Client: The target is PaaI, a bacterial hydroxyphenylacetyl-CoA thioesterase. Its site spans helices, strands and nearby loops.

Target sequence: MFDADLASRGLGIELVEVADGAAVARMRVTDVMLNGHAIAHGGFVFLLADTAFALACNSWGPATVAAGGDITFVRPVRAGELLTARATERTRYGRSGIYDVTVTRDDGEVVAEFRGRSRTLARADRPTAGGDATTAEATGR

Starting minibinder: SNEEALREFLELVDKFMAAKTKEEKLEVLRQLLEFAKRNGMEIEADINPEDDESAVSAKFQAMTREIFLKLANQ

Predicted structure:
């Protein structure tokens, strides 16, 4: 379960749209996001892409978690630039999905490409903490 | 400081994304857990060397979301 409200407030991530298998999110790059070379840490770009991915794969309704992801950084990002992450479902198969996220900056140039894999949780599955007897008692039946 | 902690966190995230092997990725997960401990964060992570690459990546995504949320609340 992703809690986007607090993370969005801390980063300034704007949720532009969410619809069946797709999502758009935006984030302005601030000085705290820069590394020692005055370009944005890839980690902020990753977090934006991952946010868009999470919104897209959960847009269908059933609880869906990340099953993996990969990102490729194409161009640097500097302070003041507005990043747009657009997530699009490529395919769904069984309880799995593949989503691509393209992150662009103000001038329309691609700064990153992200591929996320999703897994939709079965309705009867309650998360258990690795089957530990202590946590199994806490999570109950 | 918050800014210094955030910078250190982001360097670990960058390191994970640059890692080329499962073993390197697992080491970064351990470093993320140690980072959280040093900064007074209680996060739950089962770092299992038997996990395949997909499971390692999924744990990374979950850990970074939780750590970032805690940093944003400071």

Consultant: The binder meets that site with its first and third helices. Every structure and binding outcome here is predicted, not measured. Each trial edits the best binder so far, the incumbent.

Client: Trial 1 edits E to P at position 44 and Q to M at position 61. Loop residue E44 has no stable contact; Q61 hydrogen-bonds to target D50 and touches A66 and G68.

Consultant: A predicted gain, and both edits stay. M61 trades the D50 bond for target F53, G69 and F114, while P44 stays unengaged. Hydrophobic burial probably helps, though proline may also stiffen the loop.

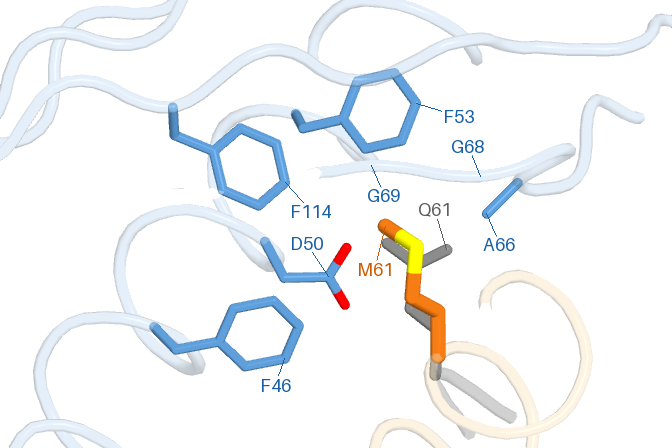
Q to M at position 61 near target D50, F53 and F114, with the old side chain gray, the new orange and the target blue. Each close-up shows one of several predicted models, with close polar atoms joined by dashes; a bond that most other predictions lack is treated as absent in the text.

Client: Trial 2 edits E to A at position 3 and F to Y at position 9, first-helix residues touching target V32 and L47 respectively.

Consultant: Predicted affinity is much lower. No reliable complex emerges; tyrosine's hydroxyl may sit poorly beside leucine, but either edit could be responsible.

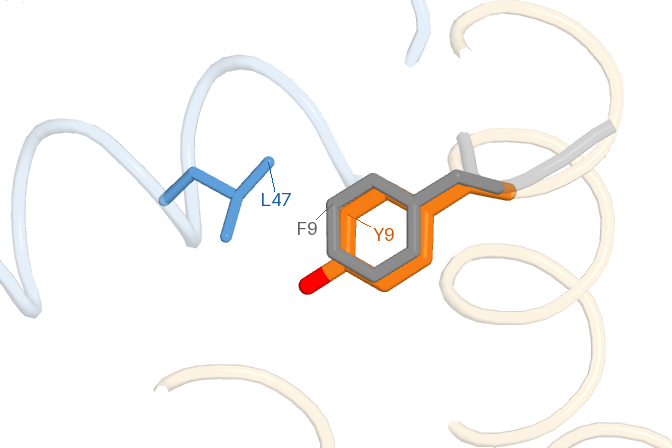
F to Y at position 9 beside target L47.

Client: Trial 3 revisits those V32 and L47 contacts with E to V at position 3 and F to L at position 9.

Consultant: This is a predicted loss. V3 keeps target V32, but L9 only grazes L47, and several third-helix contacts disappear. Leucine may be too small here.

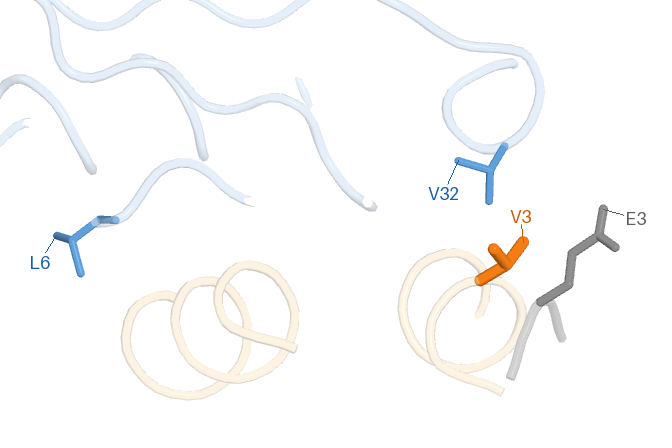
E to V at position 3 near target L6 and V32.

Client: Trial 4 edits N to R at position 2 and S to E at position 57. N2 lacks a stable partner; third-helix S57 hydrogen-bonds to target G69's backbone.

Consultant: Predicted affinity is higher, so both carry forward. R2 hydrogen-bonds to target G10's backbone and E57 forms a salt bridge with target R117. These longer side chains seem to outweigh the hydrogen bonds binder S54 loses.

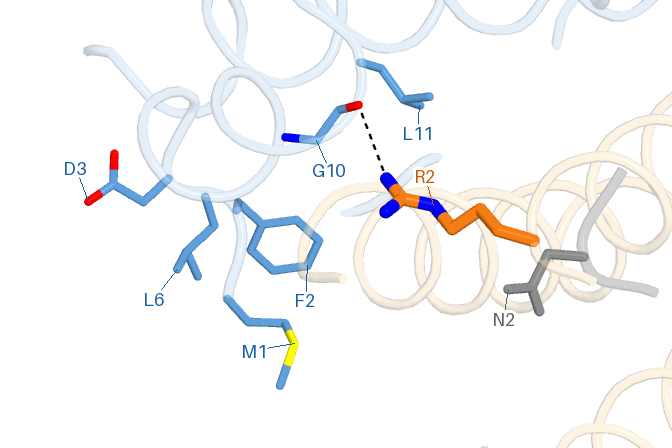
N to R at position 2 near target G10 and L11.

Client: Trial 5 edits A to N at position 58 and A to F at position 72. These third-helix alanines rest against target A67 and A7.

Consultant: A large predicted loss follows, with no dependable pose. Either close approach may lack room for more bulk.

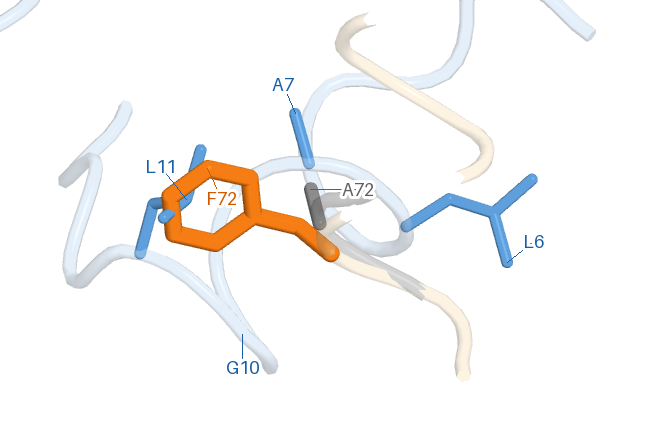
A to F at position 72, overlaid on the earlier pose, near target A7 and L11.

Client: Trial 6 edits L to S at position 10 and F to K at position 60. L10 touches target H41 and F44; F60 touches target F46.

Consultant: Predicted affinity is far lower. S10 keeps its neighbors, but K60 loses F46. Both edits remove hydrophobic surface facing aromatic rings, a likely cost.

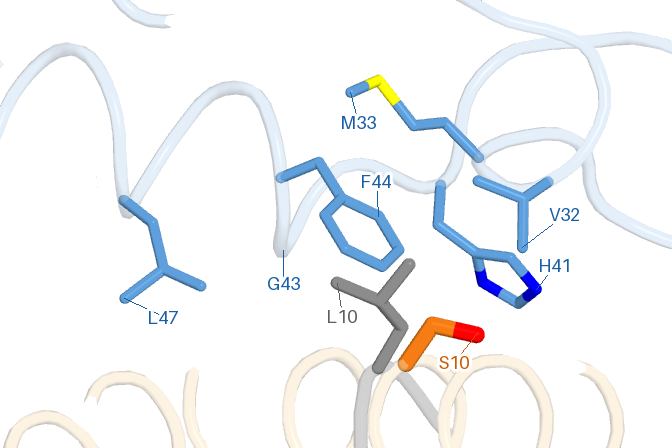
L to S at position 10 near target H41 and F44.

Client: Trial 7 edits M to K at position 61 and A to S at position 72. M61 sits among target F46, F53 and F114; A72 meets target A7.

Consultant: The predicted loss is large, and the pose uncertain. Burying lysine's charge among phenylalanines is a plausible cause.

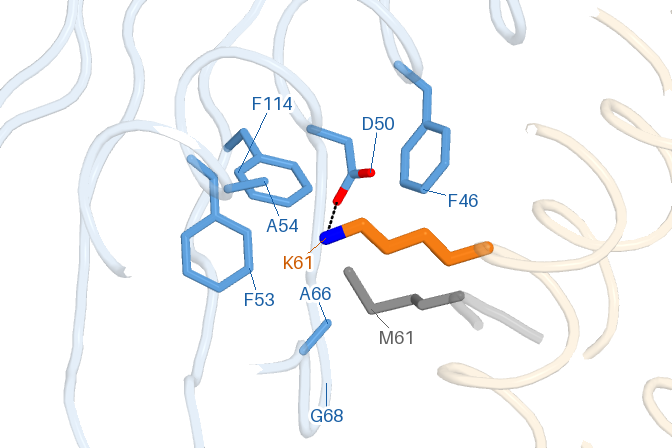
M to K at position 61 among target F46, F53 and F114.

Client: Trial 8 edits A to L at position 58 and R to Y at position 65. A58 touches target A67; R65 salt-bridges target D50 and touches A54.

Consultant: Predicted affinity is much lower, without a trustworthy complex. Leucine may crowd the strand, and tyrosine cannot form that salt bridge.

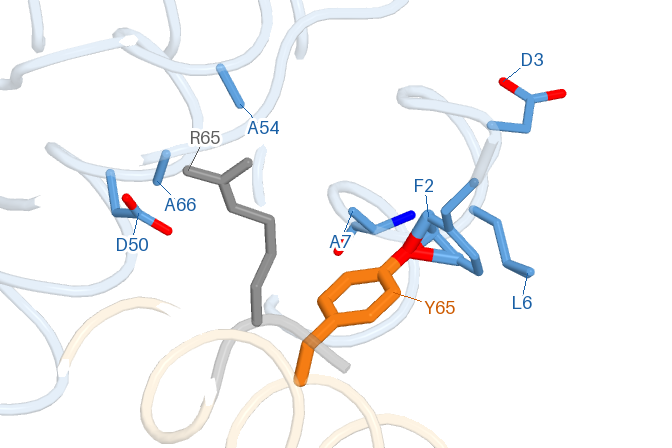
R to Y at position 65 near target D50 and A54.

Client: Trial 9 edits A to G at position 72 and N to W at position 73, which touch target A7 and L6.

Consultant: It brings a large predicted loss. G72 merely brushes target R9 and G10, while W73 stays on target L6. Glycine may weaken both packing and the helix end.

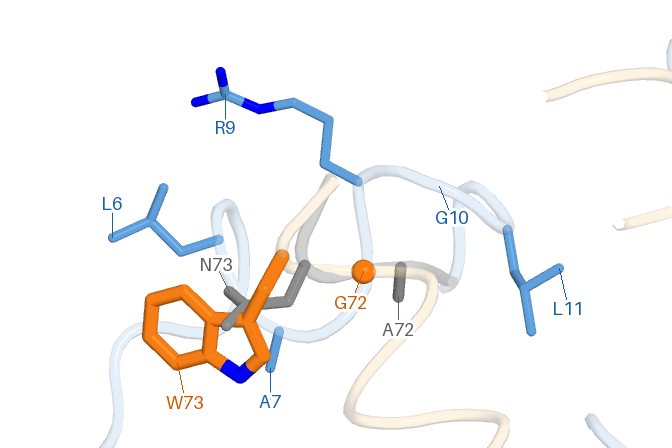
A to G at position 72 and N to W at position 73 near target L6 and A7.

Client: Trial 10 edits M to F at position 17 and P to E at position 44. First-helix M17 touches target G42, F46 and F73; P44 has no lasting contact.

Consultant: Predicted affinity is far lower. F17 exchanges target G42 for I71, and its helix loses contacts with target V32 and L47. The rigid ring may shift that helix, though losing proline could matter too.

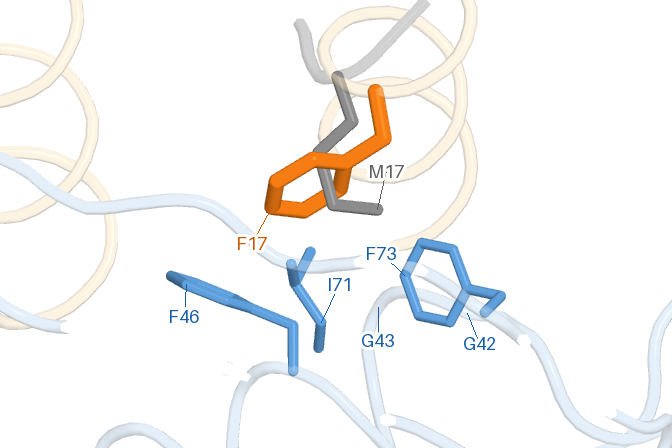
M to F at position 17 near target F46, I71 and F73.

Client: Trial 11 edits M to Y at position 17, in that same pocket, and S to K at position 54, which grazes target A67 and R117.

Consultant: A large predicted loss, leaving no reliable pose. A ring may again fit poorly, and lysine could repel target R117.

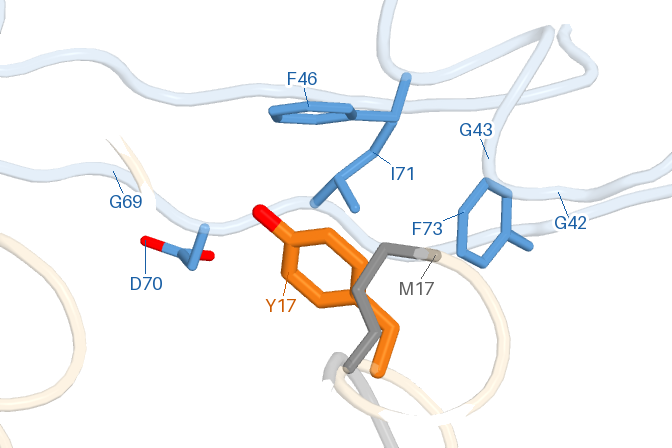
M to Y at position 17 near target G42, F46 and F73.

Client: Trial 12 edits R to Y at position 65 and N to F at position 73. R65 pairs with target D50; N73 touches target L6.

Consultant: Predicted affinity is lower. Y65 lies against target T51 and A54, and F73 adds target I13. The extra packing apparently cannot repay the salt bridge.

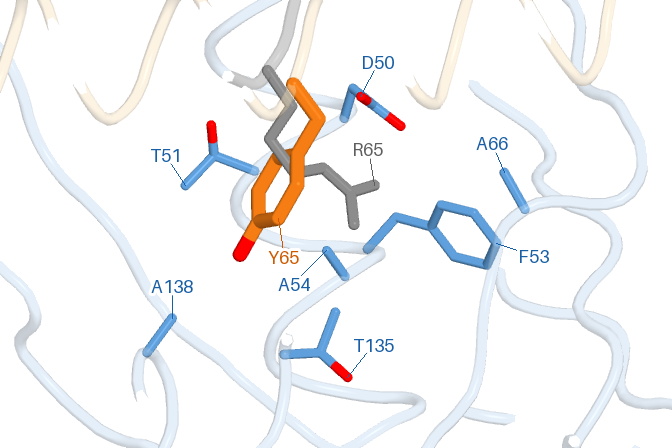
R to Y at position 65 near target D50, T51 and A54.

Client: Trial 13 edits E to S at position 57 and M to Q at position 61. E57 pairs with target R117; M61 contacts the target's phenylalanine cluster.

Consultant: The result is a large predicted loss. S57 hydrogen-bonds to target G69, and Q61 to target D50, G68 and G69. These bonds seem a poor exchange for the charge pair and hydrophobic packing.

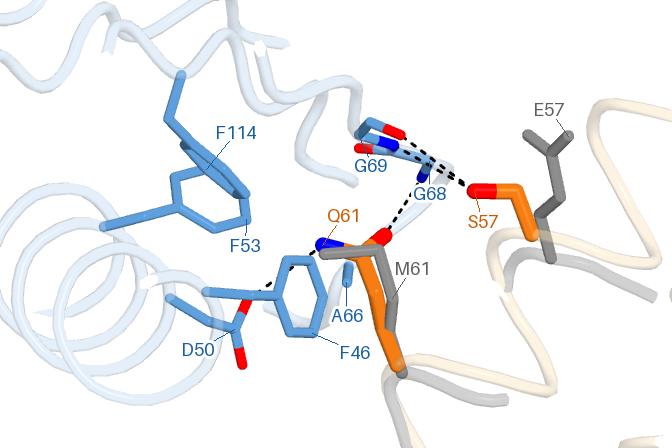
M to Q at position 61 and E to S at position 57 near target D50 and G69.

Client: Trial 14 alters the same contacts with E to Q at position 57 and M to K at position 61.

Consultant: Predicted affinity is much lower, and no pose is convincing. As in trial 7, lysine probably suits this hydrophobic pocket badly, though neither trial isolates it.

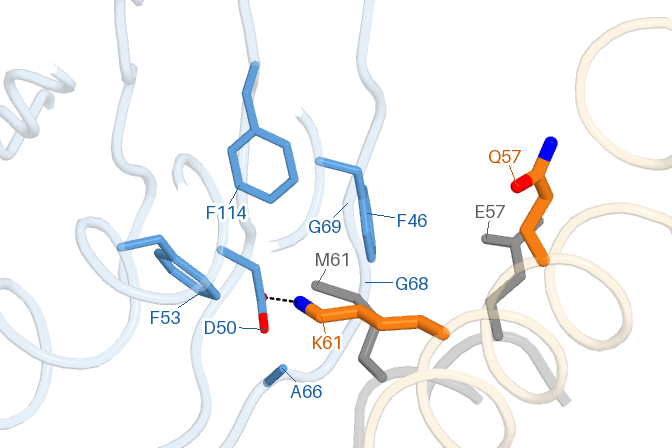
M to K at position 61 and E to Q at position 57 near target F53 and F114.

Client: Trial 15 edits E to I at position 3 and R to Y at position 7, both touching target V32.

Consultant: There is a large predicted loss. I3 hardly reaches V32, while Y7 hydrogen-bonds to its backbone and touches target H41. Other contacts come and go without clearly explaining the drop.

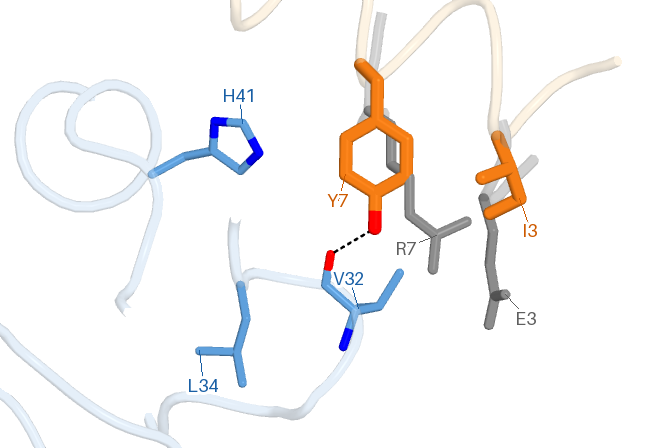
R to Y at position 7 and E to I at position 3 near target V32 and H41.

Client: Trial 16 edits F to Y at position 16, in the first helix, and A to V at position 45, in a loop. Neither steadily touches the target.

Consultant: A predicted gain makes this the incumbent. Both remain unengaged, but binder E57 now touches target G68 and hydrogen-bonds to G69's backbone. The effect is presumably indirect, through the binder's fold.

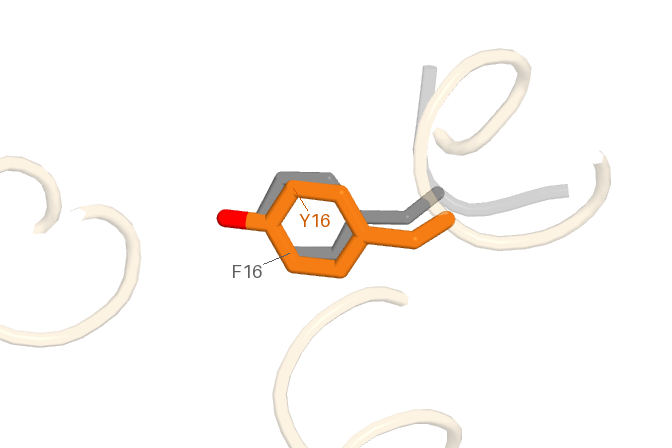
F to Y at position 16, with no target residue close enough to draw.

Client: Trial 17 edits D to E at position 14 and M to Q at position 61. D14 hydrogen-bonds to target H41 and G43's backbone; M61 occupies the phenylalanine pocket.

Consultant: Predicted affinity is far lower, with no dependable complex. Glutamate may overshoot aspartate's bonds, while glutamine again makes the pocket's occupant polar.

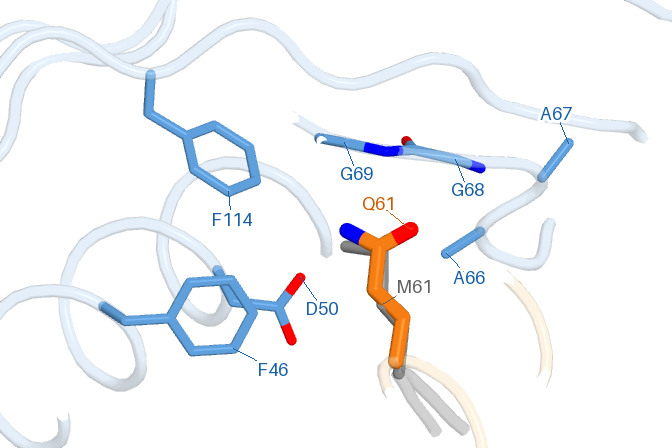
M to Q at position 61 near target F46, D50 and F114.

Client: Which design is best overall?

Consultant: That of trial 16, a large predicted gain over the start, carrying R2, Y16, P44, V45, E57 and M61.

Final sequence: SREEALREFLELVDKYMAAKTKEEKLEVLRQLLEFAKRNGMEIPVDINPEDDESAVEAKFMAMTREIFLKLANQ

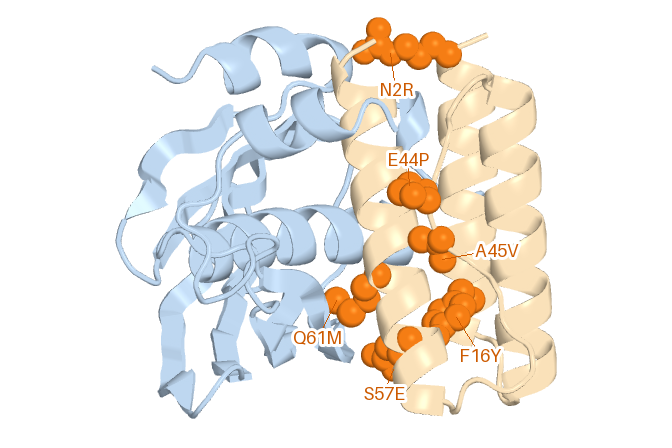
The final complex, with the target pale blue, the binder pale orange and changed side chains as orange spheres.

Client: What does this target want from a binder?

Consultant: The predictions favor flexible hydrophobic side chains in two pockets: M61 against target F46, F53 and F114, and M17 against target G42, F46 and F73. Binder F9, L10, F60 and F68 extend that packing over target F44, F46 and L47.

They also favor polar anchors: D14 to target H41 and G43, R65 to target D50, and R2 to target G10. Binder E57 first pairs with target R117, but in the final model bonds to G69.

They favor keeping alanine at binder positions 58 and 72, and avoiding polar residues at 10, 60 and 61 or rings at 17 and 65. Because all edits come in pairs, each single-position preference remains an inference.